Interviewer: The target is elongation factor P from Sphingomonadales: MPILVAAVCLAAPAPALSQSGAPLTTLPVGRYQCSLPGDAGGAAWVPIEELRFSIKNASRYLSPQGDGTYLMRGKELVFTRGPLKDQRFQRMGTSILRKIGVDGSLSRLRCVRTGPLQ

The starting design is a 63-residue minibinder: MSEELKQTIRMYKINVKNIMKDDDEDSKKAVKLASTRLIEIYIANGEPAEDAIKFIDKFLAEQ

Modelled complex:
């Protein structure tokens, strides 16, 4: 009697289904600081203090100039209310954001999560 | 319905509740942005846009 060779195992479900991500989501709670690359011979990056913010929860943020709301649509952050209103960022991985310019292109300005809420 | 759509609906509710803690034009605009995204995801998952609109109207009326 021939033995059925069940090559069972290697049709693993595609993990990409679990990684499509929620088209609405949140930024990780915490503090964020933003910077531009520095000039040759200077510091590696230059802080942009007025763009500093903290993410409180699913849709709310704080900044030194006041609070407001944001929305994450897929990988795009848009600030919807408050001092940063209308600024847009592209999320790059877990903790990095790059500013989207008015022409829709990614700029060299980046924001990174630097720690938990204070 | 798909798991992607179920998760999107869950996040929509959370986002809109937080946005609606304020009642100004910016908050209304933000609710519209979130709602438009939900409609897009209904369509992308093979569901009628009308079903998304019915859900949104009911949810917002309950707030």
């Amino acid at each position: 009697m021939p033995i059925l060779v069940a090559a069972v195992c290697l049709a693993a479900p595609a993990p990409a289904l679990s990684q499509s991500g929620a088209p609405l989501t949140t930024l990780p709670v915490g503090r964020y600081q933003c910077s531009l690359p520095g000039d040759a011979g200077g510091a590696a990056w230059v802080p942009i203090e007025e763009l500093r913010f903290s993410i409180k929860n699913a849709s709310r943020y704080l900044s030194p100039q006041g609070d407001g709301t944001y929305l994450m649509r897929g990988k795009e952050l848009v600030f919807t209310r408050g001092p940063l209103k209308d600024q847009r960022f592209q999320r790059m991985g877990t903790s990095i954001l790059r500013k989207i310019g008015v022409d829709g292109s990614l700029s060299r300005l980046r924001c990174v999560r630097t720690g938990p809420l204070q | 319905m798909s798991e992607e759509l179920k998760q999107t609906i869950r996040m929509y509710k959370i986002n809109v509740k937080n946005i609606m803690k304020d009642d100004d034009e910016d908050s209304k605009k933000a609710v519209k942005l979130a709602s438009t995204r939900l409609i897009e995801i209904y369509i992308a998952n093979g569901e009628p846009a009308e079903d998304a609109i019915k859900f949104i109207d009911k949810f917002l009326a309950e707030q």

Where do they meet?

Designer: Two binder helices and their connecting loop cover a surface of target strands and loops. It includes the target's nonpolar P23, L24 and L71, polar S59 and T80, and positively charged R60, R73, R81 and K85. All structures and binding outcomes here are computed, and none is measured. Each mutant is made from, and compared with, the best design so far, the incumbent.

Interviewer: The binder's K21, in helix 1, grazes the target's R60, while I43, in helix 2, has no steady contact. True or false: K21I with I43K would boost affinity.

Designer: False; predicted affinity drops sharply, and no reliable pose emerges. These sparse contacts don't explain the loss, and neither edit can be singled out.

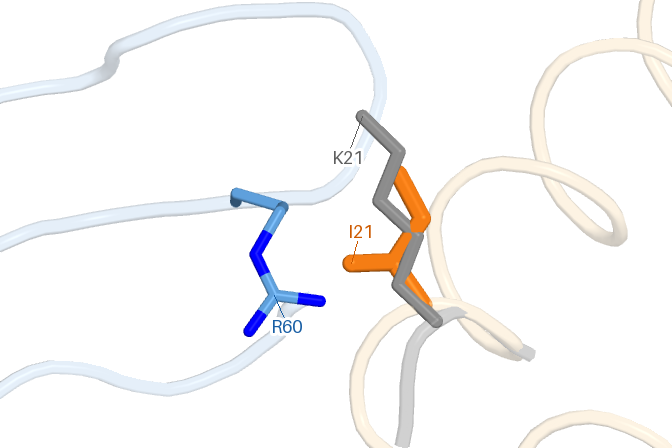
K21I overlaid on the incumbent's pose beside target R60, with the old side chain gray, the new one orange and target residues blue. Each close-up shows one of several predicted models, with close polar atoms joined by dashes; some don't hold up in repeat predictions, and the text doesn't count them.

Interviewer: In helix 2, D26 packs against the target's R81 and K85, forming a salt bridge with K85. R37 lies against target L24 and R73. How does D26F with R37M compare with the incumbent?

Designer: It probably underperforms. Both replacements keep those packing partners, but phenylalanine cannot form the salt bridge. That may contribute, though the edits aren't separated.

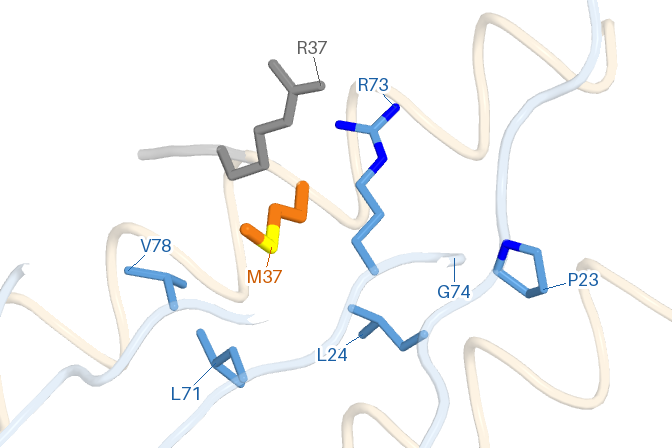
R37M near target L24, L71 and R73.

Interviewer: M11, in helix 1, rests on the target's L24 and T26. If M11L were the only difference, would binding stay the same?

Designer: No, it is predicted to fall steeply, with no dependable pose. Both residues are hydrophobic, so shape may matter: leucine is branched and lacks methionine's flexible reach.

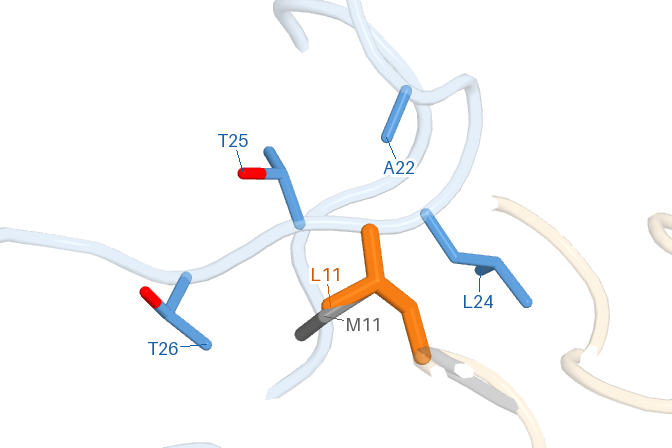
M11L overlaid on the incumbent's pose, near target L24 and T26.

Interviewer: The binder's T8, a turn earlier, touches target P23 and L24. True or false: T8W would raise affinity.

Designer: False; computed affinity plunges, and the binder's placement becomes uncertain. Tryptophan's double ring is probably too large for the space threonine fills.

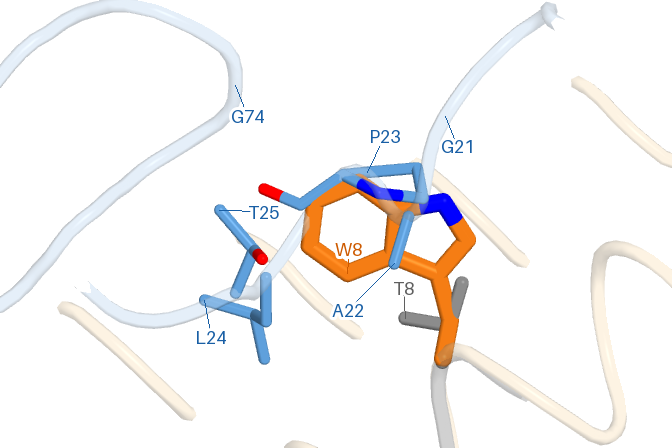
T8W overlaid on the incumbent's pose, near target P23 and L24.

Interviewer: L33, in helix 2, only brushes the target's L71, R73 and T80. How do you rate L33I?

Designer: It is predicted to outperform the incumbent by far, and replaces it. I33 packs against L71 and R73. Helix 1 also gains contacts: N15 with target S59, I19 with T69, and a hydrogen bond from N18 to the A58 backbone. Branching closer to the backbone may let both helices seat more snugly.

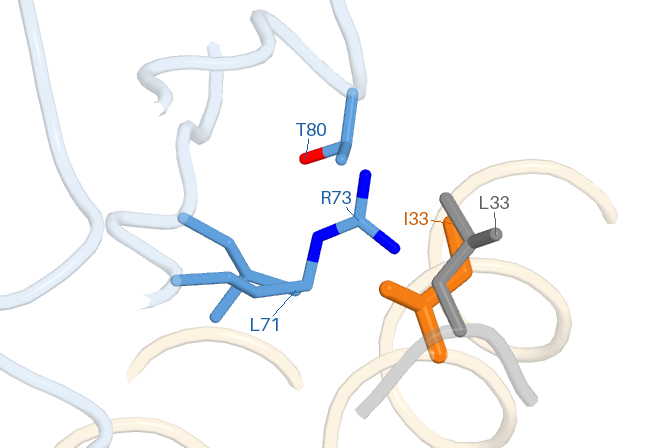
L33I among target L71, R73 and T80.

Interviewer: The binder's D26 still lies against target R81 and pairs with K85. Would D26E alone leave binding unchanged?

Designer: No, modelled binding weakens greatly, and no convincing pose remains. The charge is the same, so the extra methylene probably puts the carboxylate in the wrong place.

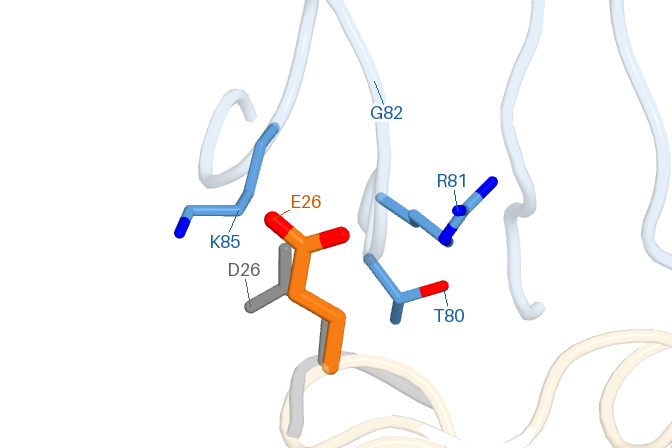
D26E overlaid on the incumbent's pose, near target R81 and K85.

Interviewer: The binder's loop residue D22 forms salt bridges with target R60 and R81. R37 now hydrogen-bonds to the target's A22 backbone and touches A22, L24 and R73. True or false: D22T with R37E would strengthen binding.

Designer: False; expected affinity falls a long way, without a trustworthy pose. Threonine cannot form those salt bridges, and glutamate lacks arginine's hydrogen-bond donors. Either could matter.

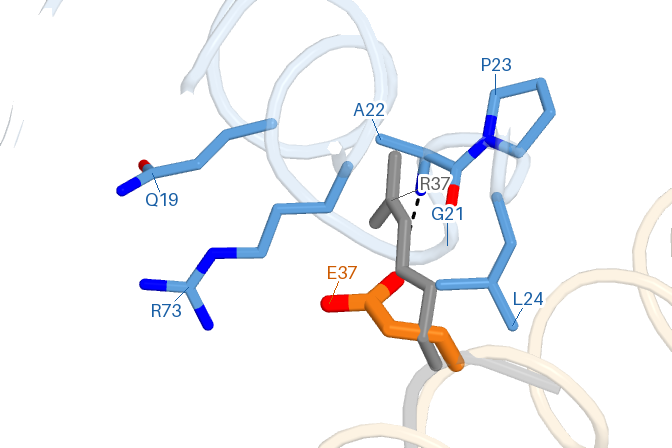
R37E near target A22, L24 and R73.

Interviewer: A30, in helix 2, sits against the target's T80. How does A30G measure up?

Designer: It probably underperforms the incumbent. G30 scarcely reaches L71 and T80. The binder's K29 gains a salt bridge with target D86, but N18 loses its bond to A58. Removing the methyl group likely loosens the packing, and glycine also tends to destabilize helices.

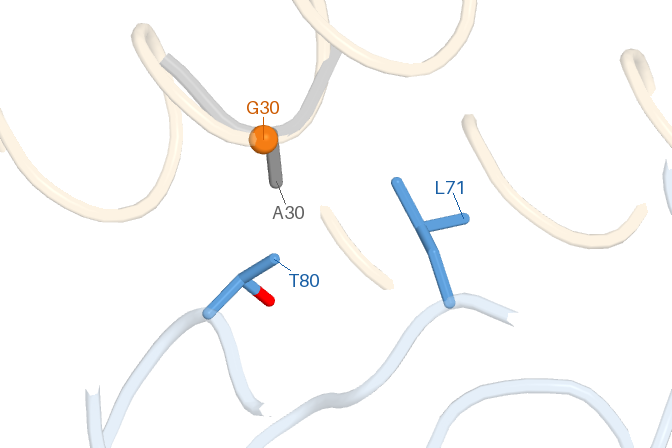
A30G beside target L71 and T80.

Interviewer: In helix 1, E4 grazes the target's G21. N15 hydrogen-bonds to target S59 through both backbone and side chain, and packs on S59 and L71. With only E4W and N15L, would binding hold steady?

Designer: No, it is predicted to decrease. W4 reaches P23, while L15 touches L24, A58 and S59 and keeps just the backbone bond. The binder's N18 also loses its bond to A58. Added hydrophobic contact may not repay the lost polar ones, though neither edit is isolated.

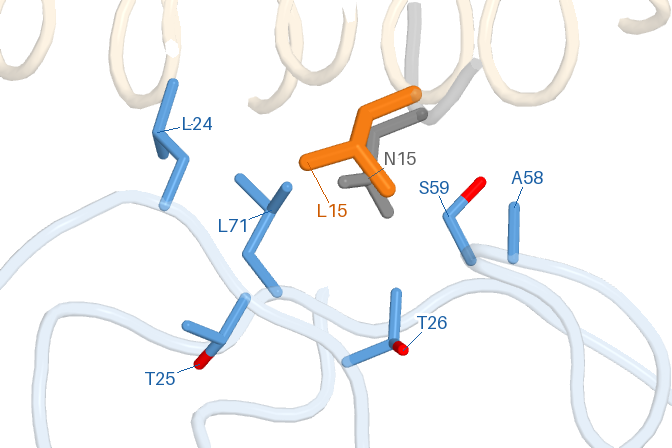
N15L near target L24, A58, S59 and L71.

Interviewer: Beside the binder's D26, with its salt bridge to target K85, S27 barely reaches target R81. True or false: D26K with S27T would improve affinity.

Designer: False; predicted affinity is much lower, and no pose is credible. Lysine would bring positive charge toward R81 and K85, so repulsion is plausible, but S27T could contribute.

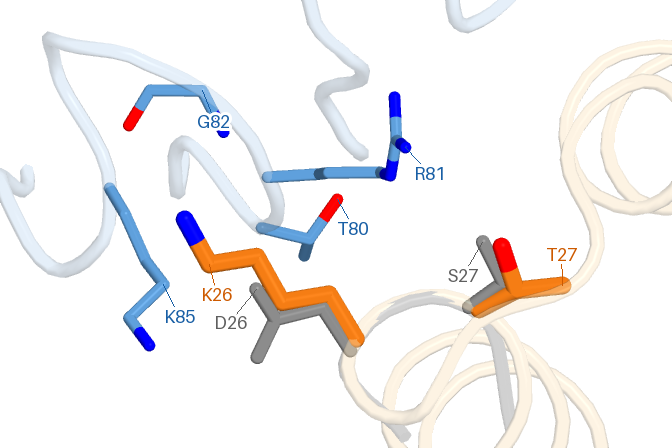
D26K and S27T overlaid on the incumbent's pose, near target R81 and K85.

Interviewer: How does D26N on its own compare, given the aspartate's contacts with target R81 and K85?

Designer: It probably falls far short of the incumbent. N26 still packs against both, but the salt bridge is gone. Asparagine is nearly the same size, which points to charge. Together with D26E, this suggests the position needs both a negative charge and a short side chain.

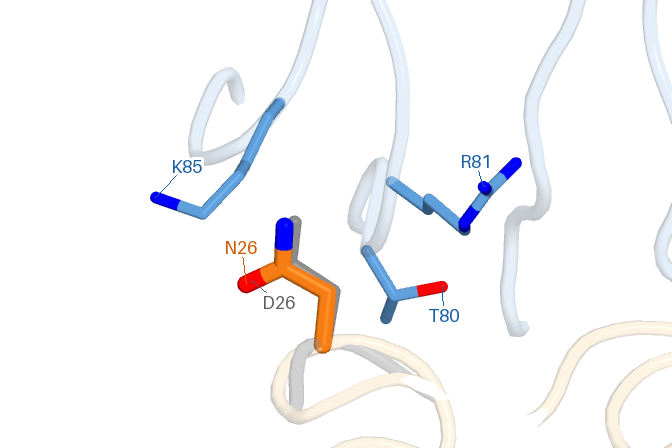
D26N beside target R81 and K85.

Interviewer: Y12, in helix 1, leans on the target's L24, and N15 bonds to target S59 and touches L71. Would binding be the same with Y12F and N15K?

Designer: No, the prediction is far weaker binding, with no settled pose. Y12F removes a hydroxyl, while N15K puts a long, charged chain where a compact amide fits. Lysine may be hard to accommodate, but the effects can't be separated.

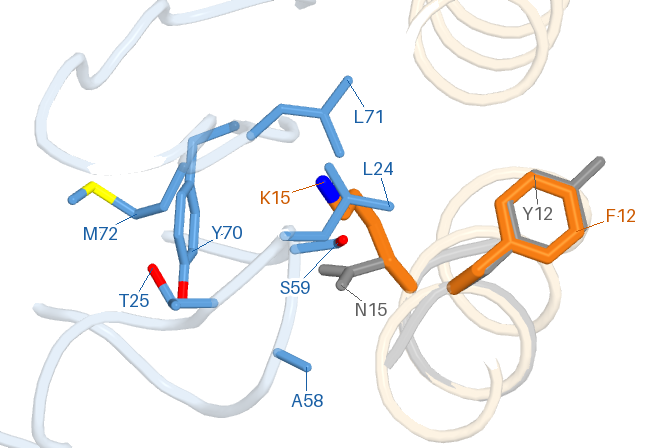
Y12F and N15K overlaid on the incumbent's pose, near target L24, S59 and L71.

Interviewer: Back to the binder's M11, against target L24 and T26. True or false: M11F would boost affinity.

Designer: False; modelled affinity goes down. F11 keeps both partners and adds T25, but the binder's R37 loses contact with target R73. Since leucine also loses, methionine's slim, flexible chain seems to fit better than a branch or a ring.

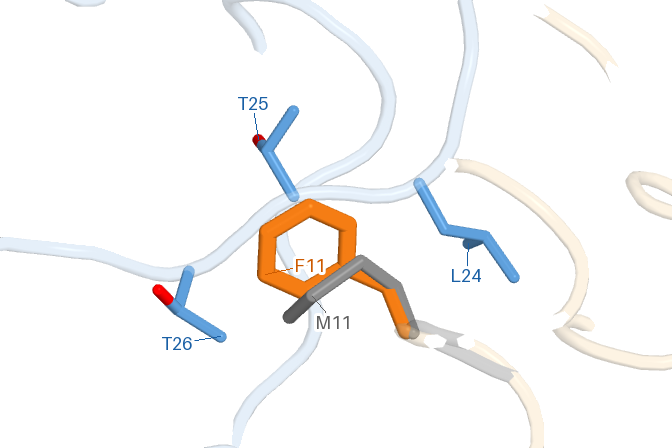
M11F against target L24, T25 and T26.

Interviewer: The binder's D22 bridges the target's R60 and R81. How does D22S fare?

Designer: It probably underperforms the incumbent by a wide margin, and the pose is unresolved. A neutral hydroxyl seems a poor substitute for a carboxylate between two arginines, which also fits the mutant carrying D22T.

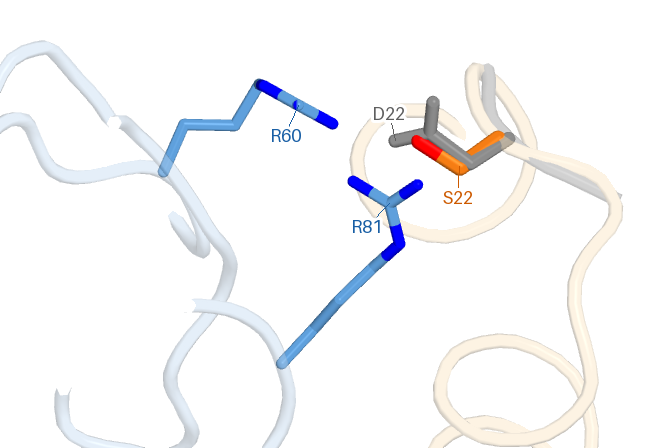
D22S overlaid on the incumbent's pose, near target R60 and R81.

Interviewer: N18, in helix 1, hydrogen-bonds to the target's A58 backbone, bonds to R60 through its own backbone, and packs on both. K21 skims R60. Would N18G with K21P leave binding level?

Designer: No, computed binding drops heavily, and no reliable pose is found. Glycine removes the bonding side chain, and both glycine and proline can disrupt a helix, so either edit may be responsible.

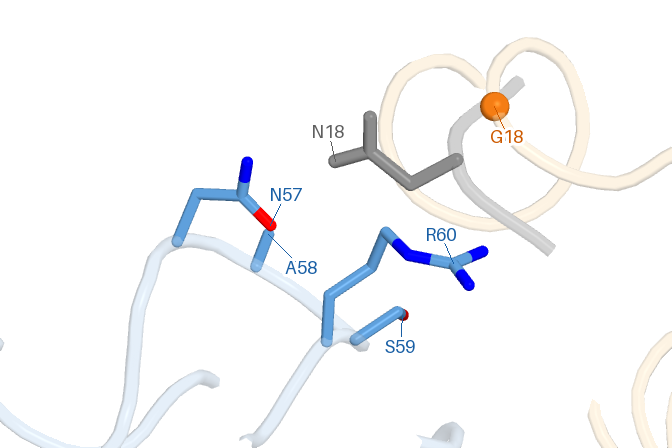
N18G overlaid on the incumbent's pose, near target A58, S59 and R60.

Interviewer: The binder's K21 hardly meets target R60, while R37 bonds to the target's A22 backbone and touches L24 and R73. True or false: K21I with R37Y would raise affinity.

Designer: True; predicted affinity rises greatly, and this mutant becomes the incumbent. I21 packs on R60. Y37 gives up the A22 bond but lies across L24, L71 and R73, and the binder's E40 gains a salt bridge with R73. Both edits remove positive charge near a target arginine and add packing surface, which may explain the gain. Neither earns sole credit, and K21I also appears in the earlier losing pair with I43K.

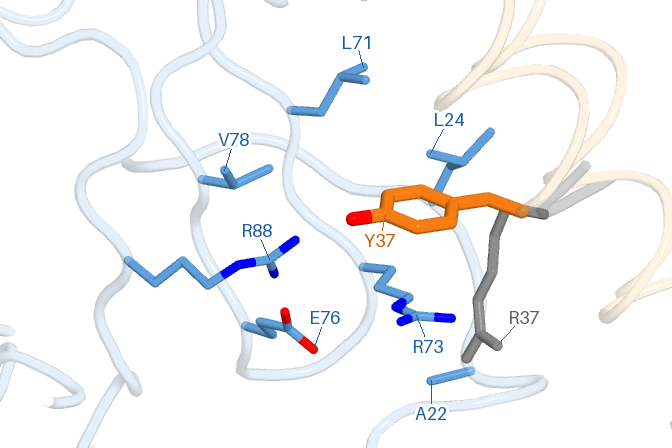
R37Y among target L24, L71 and R73.

Interviewer: In helix 2, A34 rests on the target's L71, while E40 hydrogen-bonds to target S20 and pairs with R73. How does A34Y with E40N compare?

Designer: It is expected to underperform the incumbent badly, with no clear pose. Tyrosine may crowd L71, and asparagine cannot keep the salt bridge. Their shares are unknown.

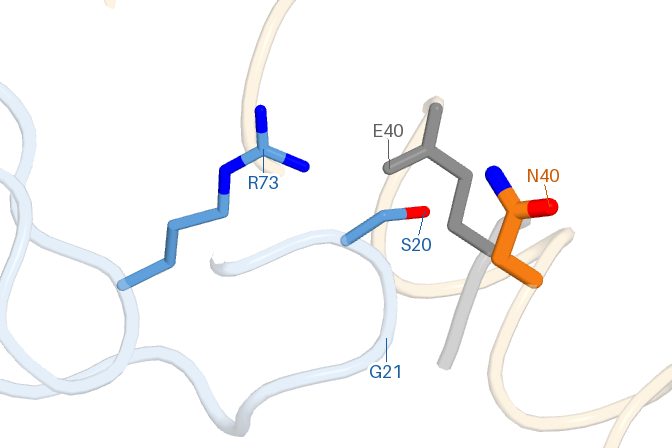
E40N overlaid on the incumbent's pose, near target S20 and R73.

Interviewer: The binder's D26 contacts target R81 and K85, and A30 touches target T80. If D26N and A30D were the only differences, would binding stay the same?

Designer: No, it is predicted to decrease greatly. N26 retains only its R81 contact, while D30 hydrogen-bonds to T69 and touches R81. The binder's N18 loses its bond to A58. An acid one turn along apparently doesn't make up for the missing K85 salt bridge.

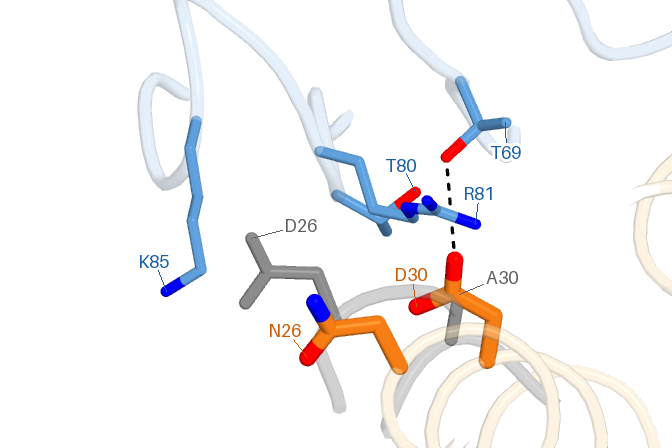
D26N and A30D near target T69, T80, R81 and K85.

Interviewer: Which design is best overall?

Designer: The one carrying L33I, K21I and R37Y. It is predicted to bind far better than the start, with a confidently modelled interface: MSEELKQTIRMYKINVKNIMIDDDEDSKKAVKIASTYLIEIYIANGEPAEDAIKFIDKFLAEQ

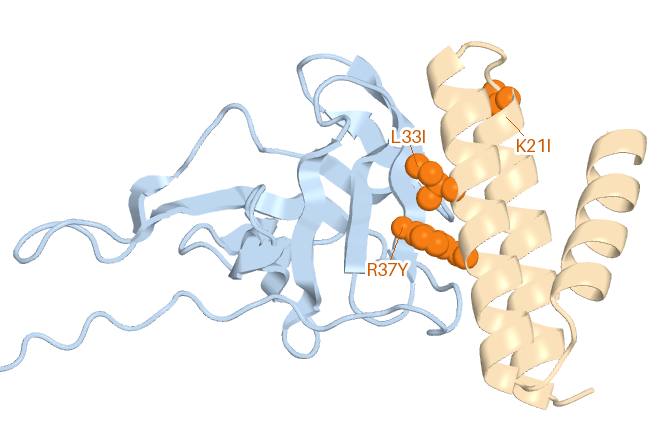
The final complex, with the target pale blue, the binder pale orange and side chains that differ from the start as orange spheres.

Interviewer: What does this target want from a binder?

Designer: The predictions favor short acids facing its positive patch: binder D22 against target R60 and R81, and D26 against K85. Around target L71 they favor close hydrophobic packing, with isoleucine at binder position 33 and, judged only as a pair, tyrosine at 37 with isoleucine at 21. Near target L24 they prefer flexible M11 and compact T8, and against T80 the small methyl of A30. Keeping the binder's N15, N18, A34 and E40 also looks sensible, though that evidence comes from paired edits.

They disfavor neutralizing the acids at 22 or 26, lengthening the one at 26, placing bulky rings at 8 or 11, and putting glycine at 30. Even conservative edits such as M11L can be costly, so a side chain needs the right shape as well as the right chemistry.